Substitutions in a minibinder against a Sulfuracidifex tepidarius protein

The target was a metallo-beta-lactamase domain-containing protein from Sulfuracidifex tepidarius.

Target sequence, possibly one domain of the protein: MSLARIGKGTFMIELRQLGDYNVYLVEDKDGDFILIDSGNGSAINYIINSIMTLLGDKKRLKYFILLSNDEREAGGANVIYNVFTPIIISHSLIAKMVRSGKGMNGEIPPAPVNMEIRDKSYELENELTLKLAYHLASPHIIAATKDIVFSGTITDVSPLPRKTLCTIETCIKG

Starting binder, a 75-residue minibinder: SLEDVAKPALKFAKKYLGKKRFKKFRRKFKSSFRKLIKKLKKKFKAGLLTSDEREDAFADAFYDALQEFDRKDKR

Co-folded model of the target and the binder:
């Protein structure tokens, strides 16, 4: 069971059994998709195949949100860009690091960042709210649909490869 | 605690700027950060801030300063 619906138009690619970290997909009103994170790179082919199974068309992956430059979240970003060429979005403070291949604790394959979020809150396609956050003083994004908050591995109290589902208020506080 | 936020923030700034520019950044903002920490501790003792609010205020100010420094240093 690799691809699971976890809410309205919201999907998770379960990667823990493959030694990687979960990634998420959110369908917008037009039937295009927003990817959240990319894992550490070790299961990137599985991630690509799962995305293609859900989407059927590479062009339907319109946006790709990097919640942080943690290698567990951004490790597959280079390959995602090469395959899908989505608009890559990140916190403005981490964009330079992602472009130069600098992860939080090590190197990541460099990837473009096409859109930098500088405002504390940004509405993407009326489907995702992106908020700037600084848990443990690490710049990152917390993303949320109406029902689900994507807080990333930095704010996850468990070191295991799974994103925590919580309200924006709860996740921002840690 | 503010130390729990300050240490990772300085680590990020060092990686973001590199060793040489980080030393400049620290020198330029050392006094301002000391004053900020003192002010936030005072407000916390007075019950005007929660622990989370104090840490958020520090991080906001720190990263505003980092972005301002990076813009002015003409990279």
């Amino acid at each position: 069971m690799s691809l699971a619906r976890i809410g309205k138009g919201t999907f998770m690619i379960e990667l823990r059994q493959l030694g990687d970290y979960n990634v998420y997909l959110v369908e917008d009103k037009d039937g295009d998709f927003i990817l959240i994170d990319s894992g550490n790179g070790s299961a990137i082919n599985y991630i690509i195949n799962s995305i293609m199974t859900l989407l059927g068309d590479k062009k339907r992956l319109k946006y790709f949100i990097l919640l942080s430059n943690d290698e567990r979240e951004a490790g597959g970003a280079n390959v995602i860009y090469n395959v899908f060429t989505p608009i890559i979005i990140s916190h403005s403070l981490i964009a330079k690091m992602v472009r130069s291949g600098k992860g939080m604790n090590g190197e990541i394959p460099p990837a473009p960042v096409n859109m930098e979020i500088r405002d504390k809150s940004y509405e993407l396609e009326n489907e995702l709210t992106l908020k700037l956050a600084y848990h443990l003083a690490s710049p990152h994004i917390i993303a949320a649909t109406k029902d689900i908050v994507f807080s990333g591995t930095i704010t996850d109290v468990s070191p295991l490869p799974r994103k925590t589902l919580c309200t924006i208020e709860t996740c921002i506080k840690g | 605690s503010l130390e729990d936020v300050a240490k990772p923030a300085l680590k990020f700034a060092k990686k973001y700027l590199g060793k040489k520019r980080f030393k400049k950044f620290r020198r330029k903002f050392k006094s301002s950060f000391r004053k900020l920490i003192k002010k936030l501790k005072k407000k916390f003792k007075a019950g005007l801030l929660t622990s989370d609010e104090r840490e958020d205020a520090f991080a906001d100010a720190f990263y505003d300063a980092l972005q301002e420094f990076d813009r002015k240093d003409k990279r």

All structures and binding effects here were computed, and would need experiments to confirm them.

The first step was P8N+D56E+L66H. Binder L66 had rested on target L93, P8 had grazed target L136 and A137, and D56 had no lasting contact. The variant ranked lower than the starting design and could not be placed reliably on the target. A polar histidine may be a poor partner for L93, though any of the substitutions could have been responsible.

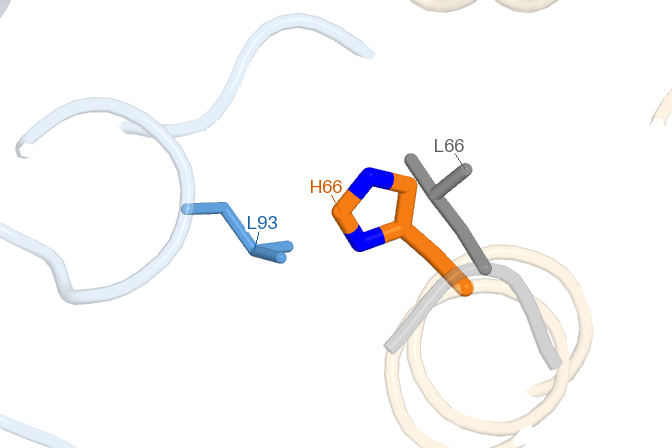
L66H beside target L93, with the old side chain in gray, the new one in orange and target residues in blue. Throughout, dashed lines are the polar contacts of just the one model drawn; the discussion ignores those that don't recur across predictions.

V5I+L66F+D70A again replaced the leucine against target L93, along with V5, which brushed target A137, and D70, which had no regular partner. It ranked far lower, with no dependable binding arrangement. Phenylalanine kept position 66 hydrophobic, so shape may matter there too, but its effect was not isolated.

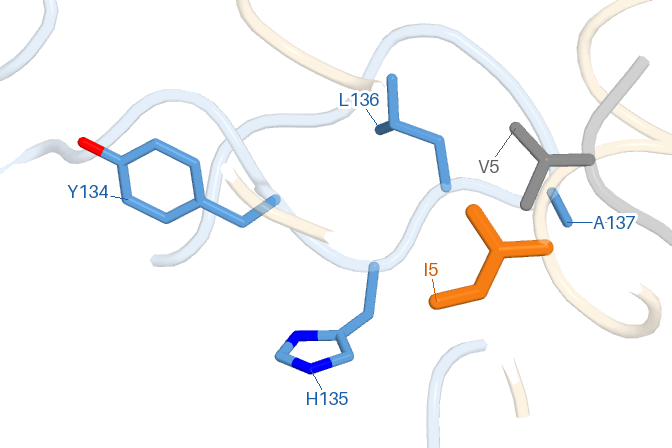
V5I near target Y134, H135, L136 and A137.

Next came V5T+F12Y+A59S. F12 had lain against target L93, M97 and P139, A59 against target Y134, and V5 just within reach of A137. This design was predicted to bind much more tightly and became the parent sequence. Y12 kept its ring on M97 and P139 and added a hydrogen bond to the backbone of L93, while T5 and S59 made only glancing contacts. A hydroxyl that satisfies a backbone group beside a hydrophobic patch is a plausible source of the gain, although the three substitutions were never separated.

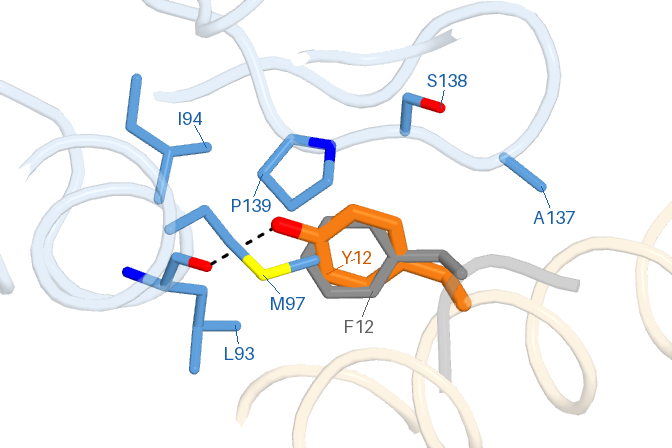
F12Y among target L93, I94, M97, A137, S138 and P139.

Y63A+D64W+L66V altered the binder's third helix. Y63 had contacted target L93, Y134, A137 and P139 and hydrogen-bonded to the A137 backbone, D64 had formed a salt bridge with target K120, and L66 had touched L93. The result ranked far below the parent sequence, and its position on the target was uncertain. Losing a large ring and a charge pair while shortening the leucine probably removed too much of the interface.

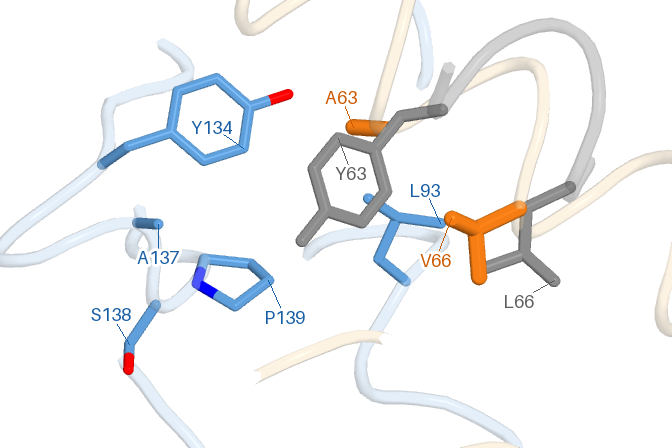
Y63A and L66V with target L93, Y134, A137, S138 and P139.

In A9S+R21K+D60Y, A9 had skimmed target A137, R21 had sat near the similarly charged target K96, and D60 had lightly touched target K120 and Y134. Predicted binding was much weaker, and no reliable complex emerged. Such slight contacts did not explain the loss, though tyrosine may have been too bulky at position 60.

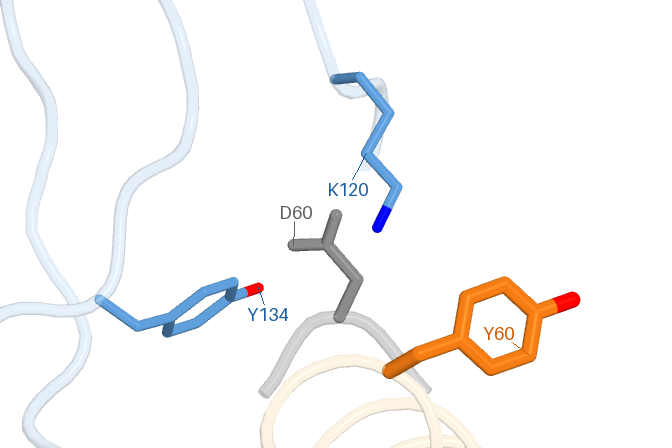
D60Y near target K120 and Y134, with the variant laid onto the earlier design's pose.

The next step was K15P+Y16F+R71E. K15 had touched target M97 and hydrogen-bonded to the backbone of target G103 and M104. Y16 had lain on target L93, K96 and M97, with its own backbone bonded to K96, and R71 had no consistent contact. The variant ranked much lower. P15 kept only the M97 contact, and F16 lay against S92 and L93, retaining the bond to K96. E71 grazed target R118, and binder Q67 left L93. Proline cannot make lysine's hydrogen bonds and may also have distorted the first helix.

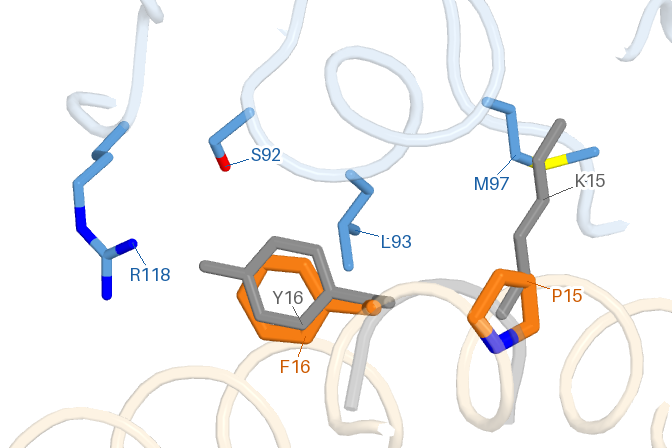
Y16F and K15P with target S92, L93, M97 and R118, the old binder laid onto the new pose.

Y12W+D64Q+D70E replaced the tyrosine bonded to the target L93 backbone, the aspartate paired with target K120, and an aspartate just touching target K96. It was predicted to bind far more weakly. W12 covered L93, M97 and P139 without the hydrogen bond, neither Q64 nor E70 held a contact, and binder P8 came off A137. Hydrophobic bulk apparently could not make up for the lost polar interactions.

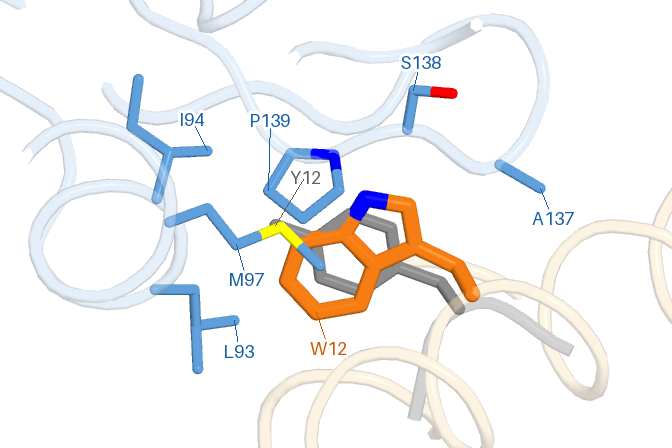
Y12W among target L93, I94, M97, A137, S138 and P139.

S59E+Y63K+Q67N followed. S59 had brushed target Y134, Y63 had spanned L93, Y134, A137 and P139, and Q67 had touched L93 and hydrogen-bonded to target S92. The design fell far down the ranking and had no trustworthy placement. A flexible, charged lysine was probably a poor replacement for a ring on this largely nonpolar surface, and asparagine has less reach than glutamine.

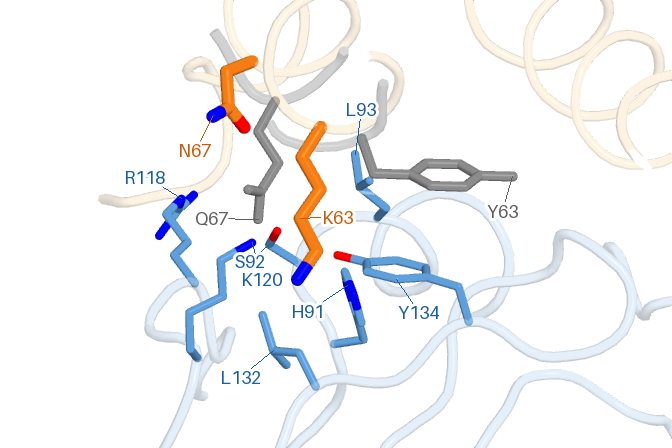
Y63K and Q67N with target H91, S92, L93, R118, K120, L132 and Y134, the variant laid onto the earlier design's pose.

P8A+A9Y+Y16H changed the first helix, where P8 had rested on target A137, A9 had grazed it, and Y16 had covered target L93, K96 and M97. Much weaker binding was predicted, with the arrangement left unresolved. Tyrosine may have crowded position 9, or histidine may have been too small and polar for position 16.

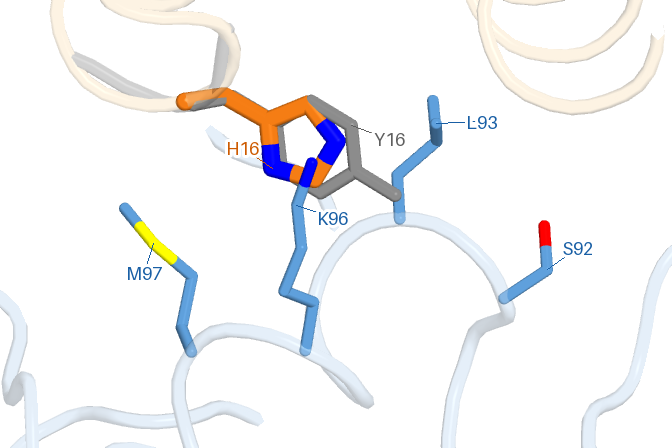
Y16H with target S92, L93, K96 and M97, the variant laid onto the earlier design's pose.

Y16I changed only the tyrosine lying across target L93, K96 and M97. It ranked far lower and gave no reliable complex. Hydrophobicity alone was evidently insufficient here, perhaps because a short, branched side chain cannot cover the same surface as a flat ring.

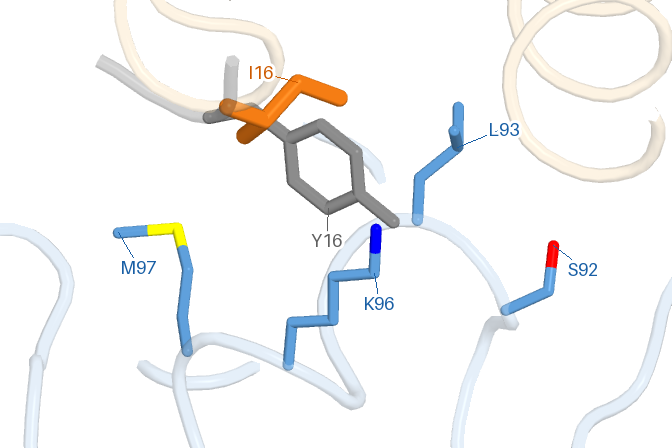
Y16I beside target S92, L93, K96 and M97.

T5E+Y16T+L66D replaced Y16 and L66, both in contact with target L93, and T5, at the edge of target A137. The variant was predicted to bind much more weakly, and where it would sit was unclear. Threonine and aspartate probably left L93 short of nonpolar partners.

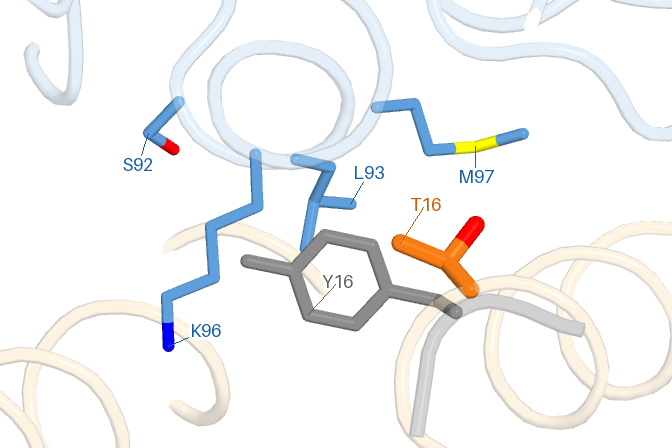
Y16T beside target S92, L93, K96 and M97.

In Y12E+S59D+D64S, Y12 had bonded to the target L93 backbone and touched M97 and P139, S59 had skimmed Y134, and D64 had paired with K120. This design also ranked far lower and lacked a dependable pose. The likely costs were placing acidic groups against mostly nonpolar surface and giving up the salt bridge.

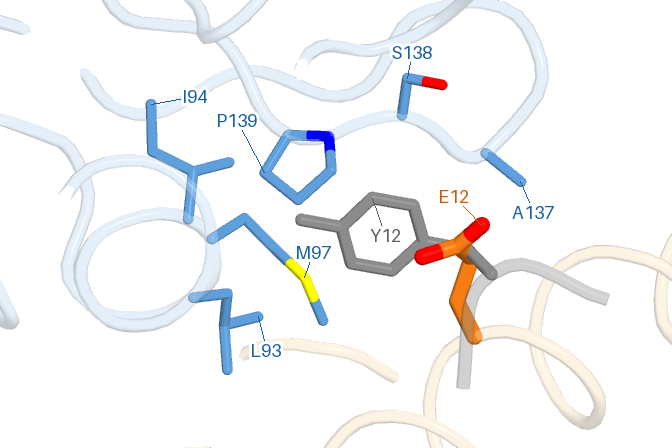
Y12E among target L93, I94, M97, A137, S138 and P139.

P8K replaced the first-helix proline that rested on target A137. It was predicted to bind more tightly, and the parent sequence now carried it alongside V5T+F12Y+A59S. K8 touched the same alanine, so new contacts did not explain the gain. Removing proline may have favored a more regular helix, with the lysine's hydrocarbon stem preserving the packing.

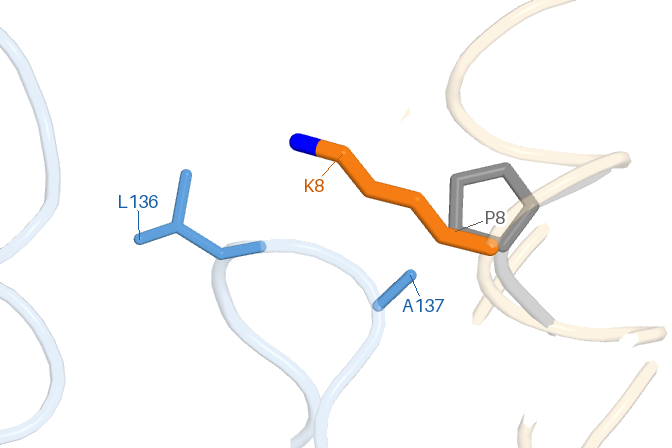
P8K beside target L136 and A137.

K8R+Y16A+L66E changed that lysine on target A137, the tyrosine across L93, K96 and M97, and the leucine on L93. The variant ranked far beneath the new parent sequence and could not be positioned reliably. Stripping two hydrophobic partners from L93 seemed a likelier cause than exchanging one basic residue for another.

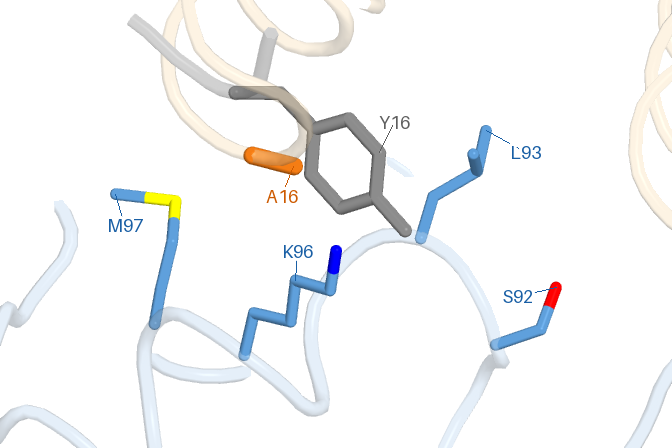
Y16A beside target S92, L93, K96 and M97.

Y16F on its own removed just the hydroxyl from the ring on target L93, K96 and M97. Predicted binding was weaker. F16 still touched all three, but the binder shifted, the bond from its backbone to K96 disappeared, and binder S59 settled against Y134. The hydroxyl may help position the ring, although the contacts did not show how. The loss was smaller than with isoleucine in the previous parent sequence, suggesting that the ring did much of the work.

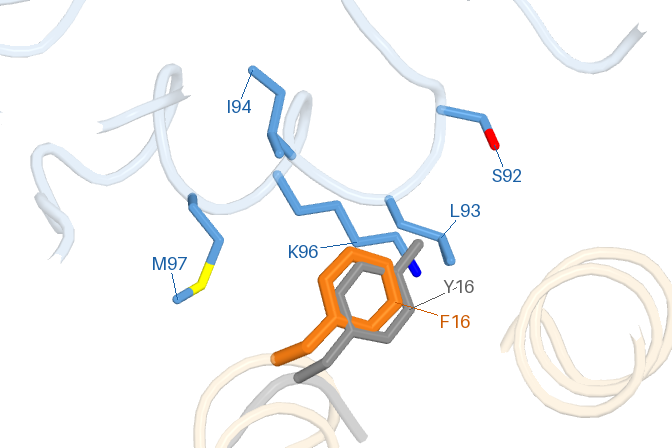
Y16F with target S92, L93, I94, K96 and M97.

Y63I replaced only the tyrosine that touched target L93, Y134, A137 and P139 and bonded to the A137 backbone. It ranked much lower. I63 reached just L93 and Y134 and made no hydrogen bond, and binder Y16 lost its bond to K96. Binder Y12 gained a contact with target M104, and binder K15 gained hydrogen bonds to K102 and M104, but these did not compensate. Position 63 appeared to need tyrosine's reach, its hydroxyl, or both.

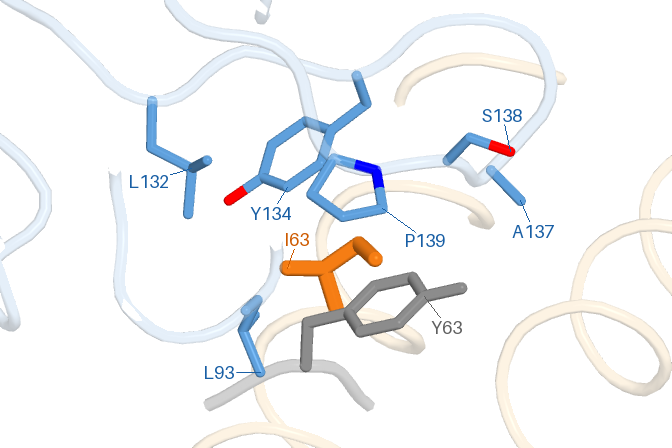
Y63I with target L93, L132, Y134, A137, S138 and P139.

The next step was E3D+K8L+K15A. E3 had no lasting contact, K8 had rested on target A137, and K15 had touched target M97 and bonded to the G103 backbone. The design ranked higher and became the parent sequence. D3 stayed clear of the target, L8 lay against L136, and A15 kept the M97 contact while its backbone bonded to target K102. Elsewhere, binder Y16 traded its bond to K96 for one to the S92 backbone, S59 pressed against Y134, and D60 formed a salt bridge with K120. A nonpolar partner for L136 and a smaller, helix-friendly residue at 15 may have seated the binder better, but neither was tested alone.

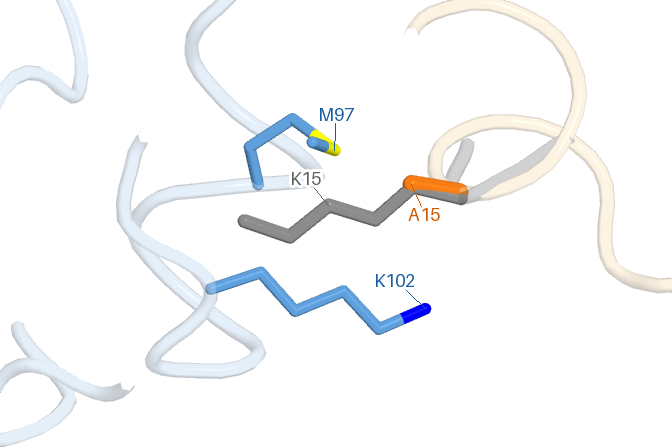
K15A with target M97 and K102, the old binder laid onto the new pose.

In L8F+Y12W+E53Y, L8 had touched target L136, and Y12 had contacted target M97, M104, S138 and P139 while bonding to the L93 backbone. E53 had no regular partner. Predicted binding was far weaker. The binder shifted, with F8 on A137, W12 on L93, I94, M97 and P139 but without the hydrogen bond, and Y53 making no lasting contact. Binder A15 lost M97 and K102, and Y16 lost its bond to S92. The larger rings probably pushed the first helix out of place.

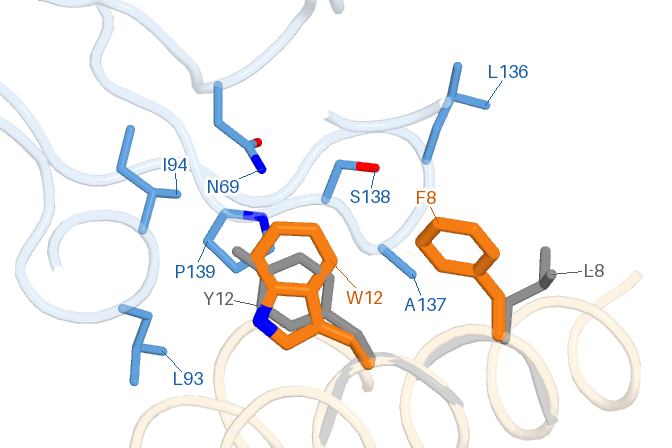
Y12W and L8F with target N69, L93, I94, L136, A137, S138 and P139, the old binder laid onto the new pose.

The best design overall was the one produced by E3D+K8L+K15A, which differed from the start by E3D+V5T+P8L+F12Y+K15A+A59S. It was predicted to bind much more tightly than the starting binder, and its interface was modelled with confidence.

Final sequence: SLDDTAKLALKYAKAYLGKKRFKKFRRKFKSSFRKLIKKLKKKFKAGLLTSDEREDAFSDAFYDALQEFDRKDKR

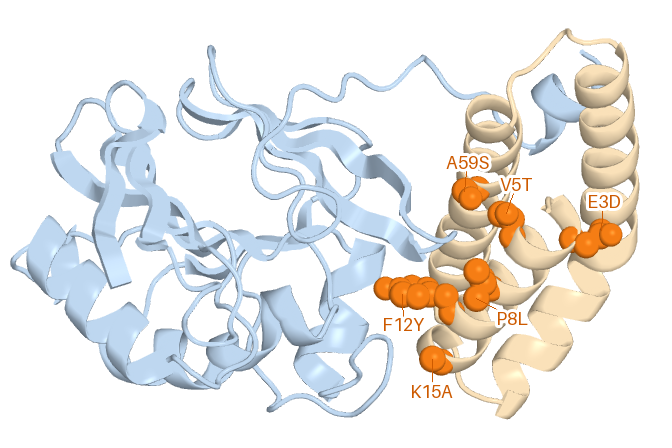
The whole final complex, with the target in pale blue, the binder in pale orange and side chains that differ from the start as orange spheres.

Taken together, the predictions favored three binder tyrosines on the target surface formed by L93, M97, Y134, A137 and P139. Each combined ring packing with a hydrogen bond to the target backbone: Y12 to L93, Y16 to S92 and Y63 to A137. Single substitutions supported Y16 and Y63 directly, whereas the case for Y12 rested on combined changes.

Around this core, the favored design had leucine at 8 against target L136, small residues at 15 and 59 against M97 and Y134, and L66 and Q67 against L93, with Q67 also bonded to the R118 backbone. Aspartates met the target's lysines, D60 and D64 pairing with K120 and D70 with K96. Binder R21 remained near the like charge of K96, and no uncharged replacement was tried.

The predictions argued against proline at 8 and against shrinking Y16 or Y63. On the weaker evidence of combined substitutions, they also disfavored tryptophan at 12, proline at 15, charged residues at 12 or 63, loss of the acid at 60 or 64, and every replacement tried for L66.